A leucine on one helix of ribonuclease P protein component 2, from Methanocorpusculaceae, lay at the heart of the site addressed by this nanobody, flanked by an aspartate and a phenylalanine. The structures and binding effects described here, however reasonable they look, were all computed and never measured.

Target sequence: MRPLPPTLRMNRRYILIEVMTDAQAPSQKELYQACASAVRDLFGDTGAAEIRPAVVWSDETYAVVRCSRGTEKKLTAALACVIKAGNLPANTVRFRTVKTSGTIRGAKAGIPCRDSPEGKSI

Starting nanobody: EVQLVESGGGLVQPGGSLRLSCAASGGTSSSGVDGWFRQAPGKEREFVAAIFREEGVTAYADSVKGRFTISADNSKNTAYLQMNSLKPEDTAVYYCAKYVYGGWRDWGQGTLVTVSS

Residues are numbered sequentially along each chain, without an antibody numbering scheme. In the starting model, the target's Leu42 lay against the nanobody's Phe52 in CDR2 and Tyr99 and Trp104 in CDR3, while the target's Phe43 met the nanobody's Phe47, Phe52 and Ala59. Each variant was compared with the baseline, the best design so far.

The first variant combined T58Y and A59E in CDR2, and predicted affinity decreased. The nanobody's Thr58 had only grazed the target's Lys74, while Ala59 had rested against Phe43 and Lys74. A carboxylate beside a phenyl ring may have been unfavorable, but the variant could not be placed reliably, and neither substitution could be blamed alone.

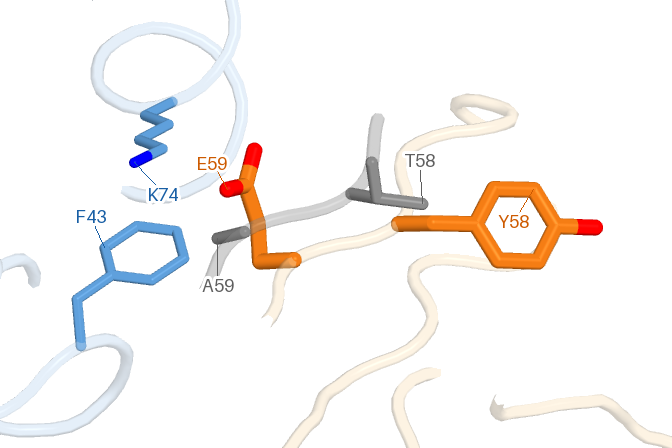
T58Y and A59E near the target's Phe43 and Lys74, with old side chains in gray, new ones in orange and target residues in blue. Throughout, dashed lines are the polar contacts of just the one model drawn; the text follows the consensus of the predictions, so the two can differ.

E54R, also in CDR2, was predicted to be beneficial. The glutamate had made no consistent contact, and the arginine lay near the target's Arg94. Like charges normally repel, so the contacts did not explain the gain. This variant became the baseline.

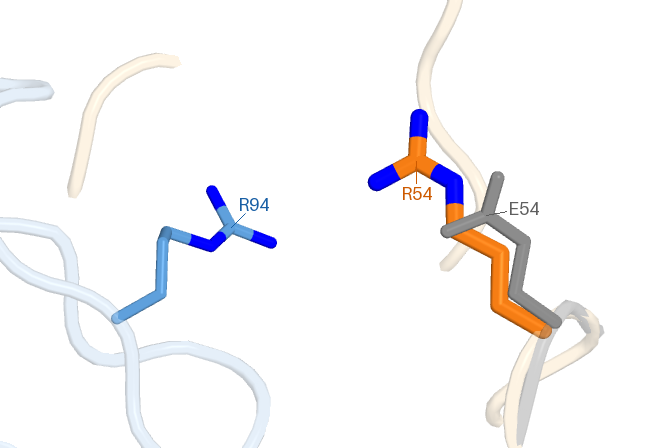
E54R beside the target's Arg94.

F52R in CDR2 was expected to reduce affinity sharply. In the baseline, the phenylalanine lay against the target's Leu42, Ala77 and Cys81. Arginine brought a charge to this nonpolar patch, where shedding water would probably be costly, and no dependable binding mode emerged.

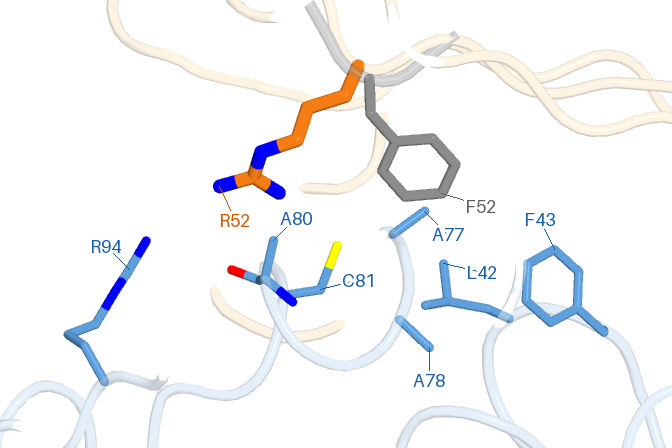
F52R among target residues including Leu42, Phe43, Ala77 and Cys81.

With F52G, the nanobody was far less likely to bind, by the model. Glycine left no side chain to cover the same patch, and the complex became uncertain. Since no charge was added, loss of the ring itself appeared to matter.

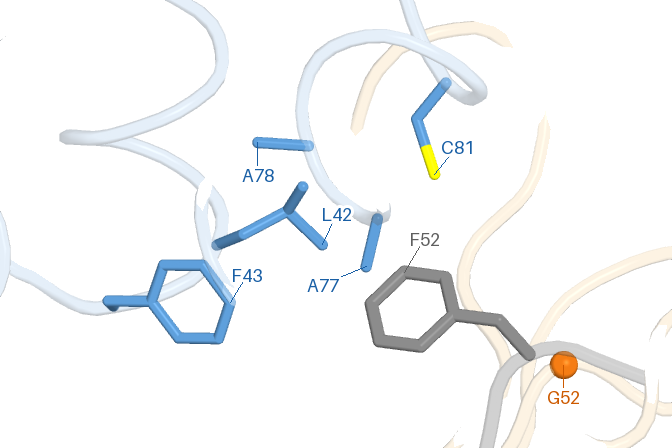
F52G with the target's Leu42, Phe43, Ala77, Ala78 and Cys81.

Pairing the reversion R54E with G102L in CDR3 was predicted to be strongly deleterious. The nanobody's Gly102 had lightly brushed the target's Asp41 and Ile83, and leucine may have crowded that approach or strained the loop. The variant also surrendered the helpful arginine, however, and no reliable structure was available to separate the effects.

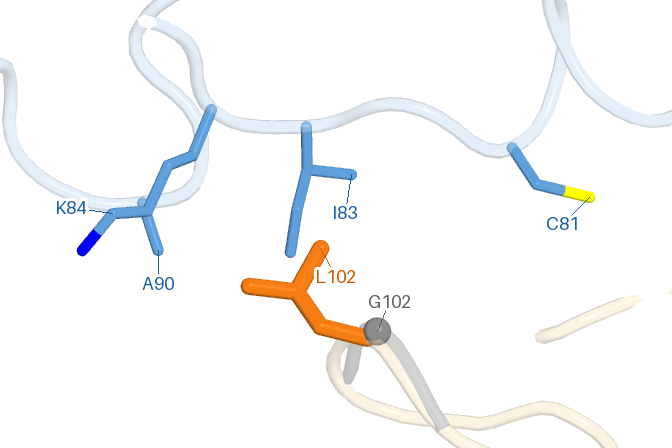
G102L near the target's Cys81, Ile83, Lys84 and Ala90.

Predicted affinity decreased steeply with F52N. Asparagine's small, polar amide was presumably a poor replacement for a ring lying on the target's Leu42, Ala77 and Cys81, and the model found no convincing arrangement.

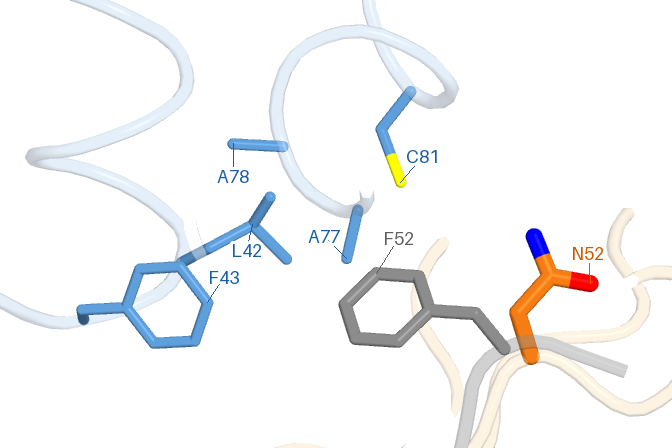
F52N facing the target's Leu42, Phe43, Ala77, Ala78 and Cys81.

G102K, made alone, was expected to reduce affinity greatly, and its placement was uncertain. The glycine's contact with the target's Asp41 and Ile83 had been marginal, so its value probably lay in its small size or backbone freedom, which both lysine and leucine lack.

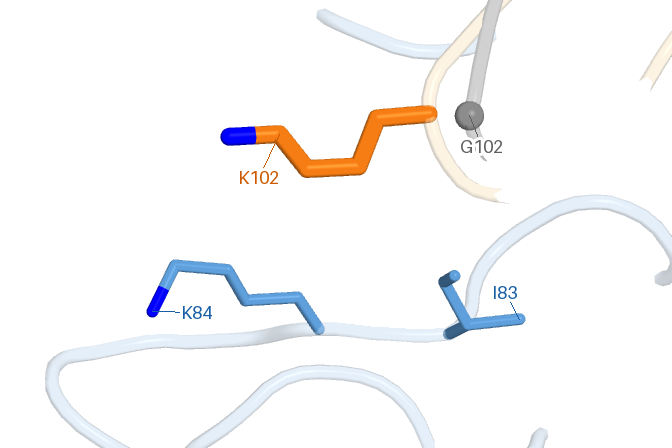
G102K beside the target's Ile83 and Lys84.

In CDR3, Y99D was predicted to be highly deleterious. The tyrosine had hydrogen-bonded to the target's Asp41 while lying against that residue, Leu42 and Cys81. No trustworthy complex was obtained, but aspartate lacked the ring and the reach, and would have brought a negative charge toward another.

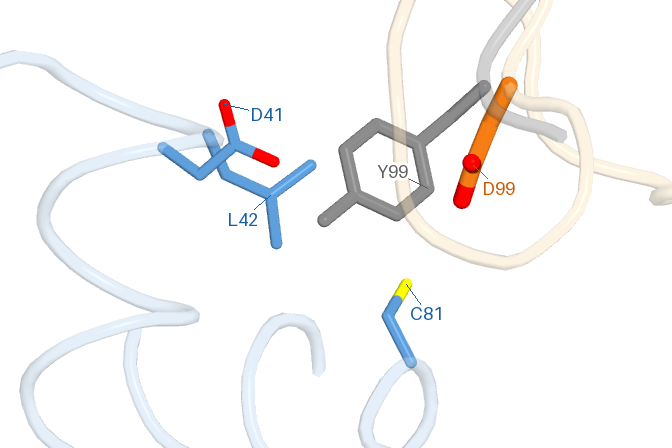
Y99D with the target's Asp41, Leu42 and Cys81.

F52D made binding much less likely, by the model, and left the nanobody without a well-defined position. A short carboxylate needs water or polar partners, which the target's Leu42, Ala77 and Cys81 were ill suited to supply.

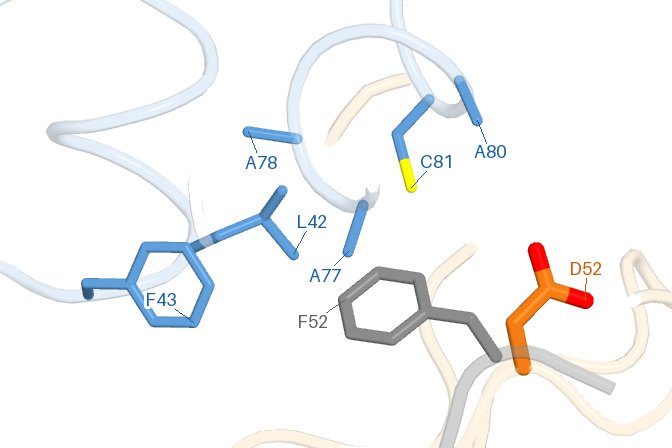
F52D among target residues including Leu42, Phe43, Ala77 and Cys81.

When R54N and Y99K were combined, predicted affinity decreased. Lysine could in principle pair with the target's Asp41, but it lacked the flat surface that tyrosine had offered Leu42 and Cys81. The nanobody's Arg54 was lost as well, and with the structure uncertain, the cost could not be apportioned.

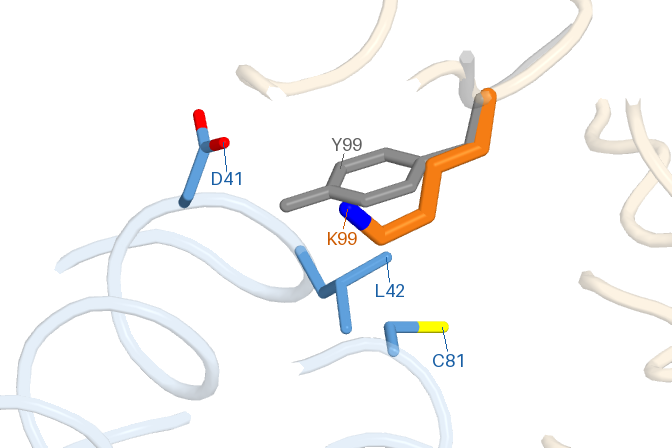
Y99K near the target's Asp41, Leu42 and Cys81.

F52H was predicted to be strongly deleterious and yielded no credible complex. Histidine kept an aromatic ring, but a smaller, more polar one. The patch around the target's Leu42 and Ala77 thus seemed to call for hydrophobic bulk as well as flatness.

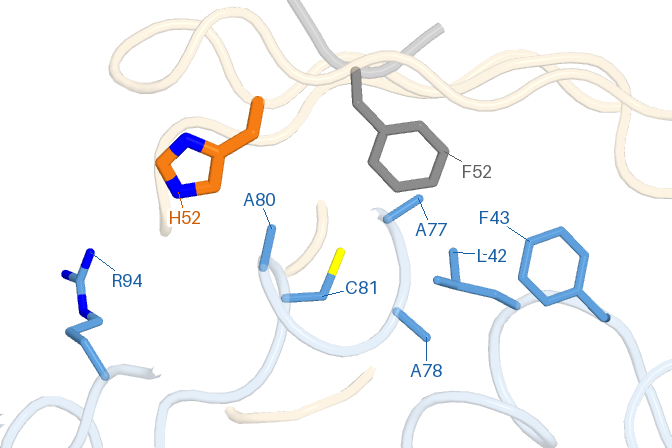
F52H with target residues including Leu42, Phe43, Ala77 and Cys81.

Together, F52I and Y99R were expected to reduce affinity severely. Isoleucine was hydrophobic but differently shaped, and arginine could donate hydrogen bonds but was charged. Two rings that had covered the target's Leu42 and Cys81 vanished at once, and no settled orientation was found, so isoleucine's own effect remained unknown.

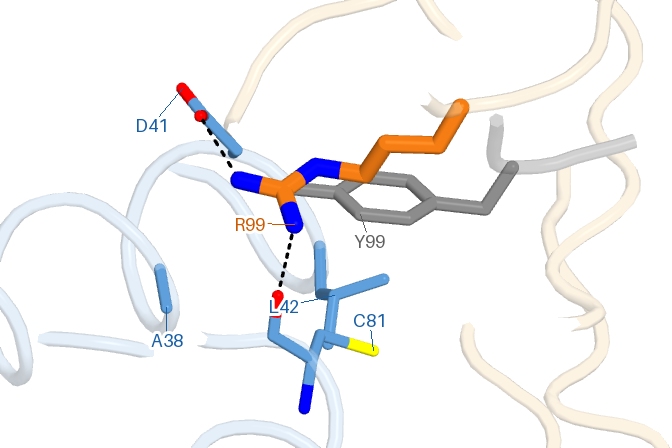
Y99R near the target's Ala38, Asp41, Leu42 and Cys81.

The V57L variant, altered in CDR2, was less likely to bind, by the model. Valine had rested against the target's Lys73, whose long stem offers nonpolar surface. Leucine is also hydrophobic but branches one carbon farther out, so shape may have been responsible, although the new contacts could not be established.

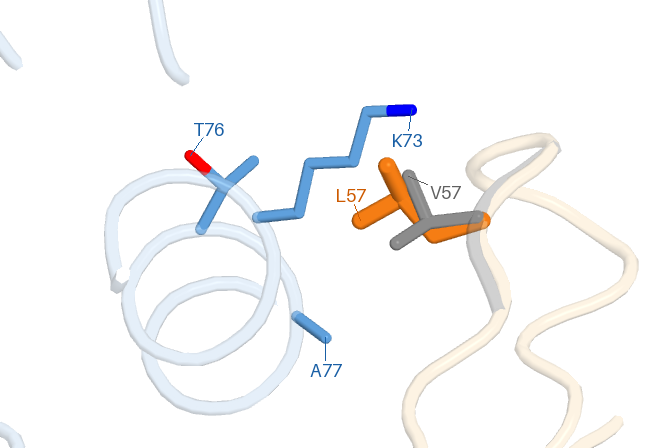
V57L with the target's Lys73, Thr76 and Ala77.

Predicted affinity decreased greatly with E55Y in CDR2. The glutamate had touched the target's Ala80, and the variant had no reliable placement. A bulky ring may not have fitted there, or the negative charge may have been useful; the contacts did not settle which.

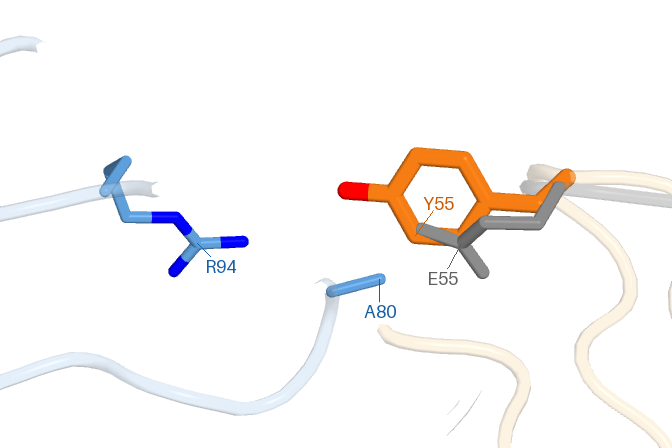
E55Y beside the target's Ala80 and Arg94.

W104N in CDR3 was predicted to be very deleterious. The tryptophan had lain against the target's Leu42, and the much smaller asparagine probably left that side chain partly uncovered. The resulting complex was too uncertain to interpret further.

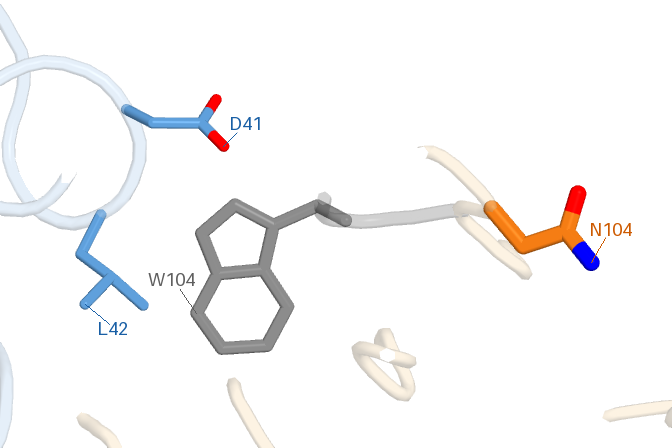
W104N with the target's Asp41 and Leu42.

G32N in CDR1, combined with V57I, was expected to enhance affinity greatly. Neither glycine nor asparagine at position 32 made a consistent contact. Where valine had met only the target's Lys73, isoleucine also reached Phe43 and Lys74. Unlike leucine, it kept valine's β-branch while adding a carbon, which plausibly improved the fit.

The nanobody also shifted on the target: its framework residues Phe47 and Asp62 gained contact with the target's Gly44 and Thr46, respectively. Its Asp62 moved away from the like-charged Glu50 of the target, and its Phe52 lost contact with the target's Cys81. Neither substitution was tested alone, so the credit belonged to the pair, and both entered the baseline.

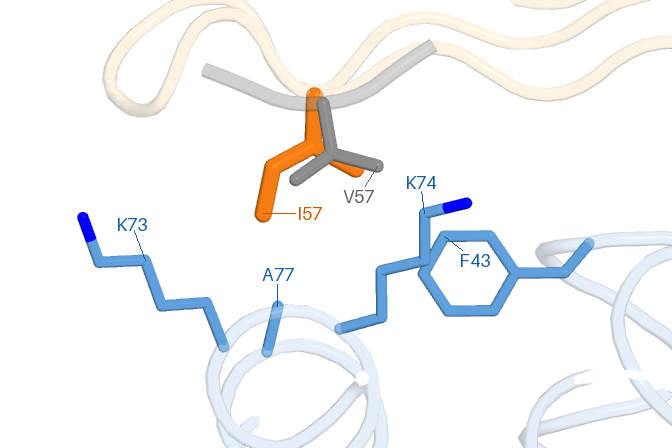
V57I with the target's Phe43, Lys73, Lys74 and Ala77.

With G103S in CDR3, predicted affinity increased. Neither residue touched the target consistently, so the contacts offered no explanation, though serine may have steadied the loop by restricting its backbone. The substitution was retained.

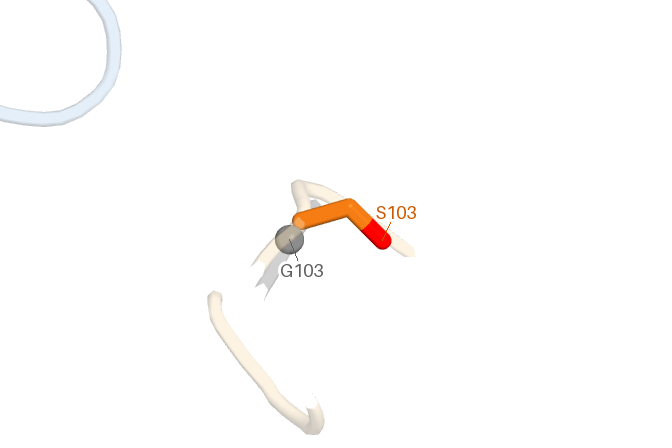
G103S, with no target residue close enough to be drawn.

The best design therefore carried G32N, E54R, V57I and G103S. Its interface was modelled with confidence, and it was far more likely to bind than the starting nanobody, by the model.

Final nanobody: EVQLVESGGGLVQPGGSLRLSCAASGGTSSSNVDGWFRQAPGKEREFVAAIFRREGITAYADSVKGRFTISADNSKNTAYLQMNSLKPEDTAVYYCAKYVYGSWRDWGQGTLVTVSS

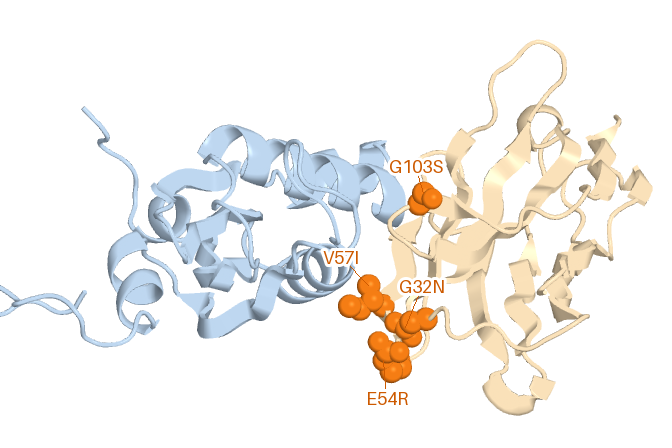
The final complex, with the target in pale blue, the nanobody in pale orange and side chains that differ from the start as orange spheres.

For this target, the predictions favored nonpolar cover over its Leu42 and Phe43, with hydrogen bonds at the edge. The nanobody's aromatic residues carried much of that interface. Its Phe52 lay on the target's Leu42, Phe43 and Ala77, and its Tyr99 and Trp104 each combined contact with Leu42 and a hydrogen bond to Asp41, the tryptophan's to the backbone. The nanobody's Val33, Phe47 and Ala59 completed the cover, and its Asp62 hydrogen-bonded through the backbone to the target's Thr46.

Elsewhere in the nanobody, the predictions favored a β-branched hydrophobic residue at 57, with isoleucine accompanied by Asn32, and glycine at 102. Arg54 and Ser103 were preferred for reasons the contacts did not reveal. The changes to avoid, by the model, were small, polar or charged replacements for the rings at 52, 99 and 104, long side chains at 102, leucine at 57, tyrosine at 55, and the pairing of Tyr58 with Glu59.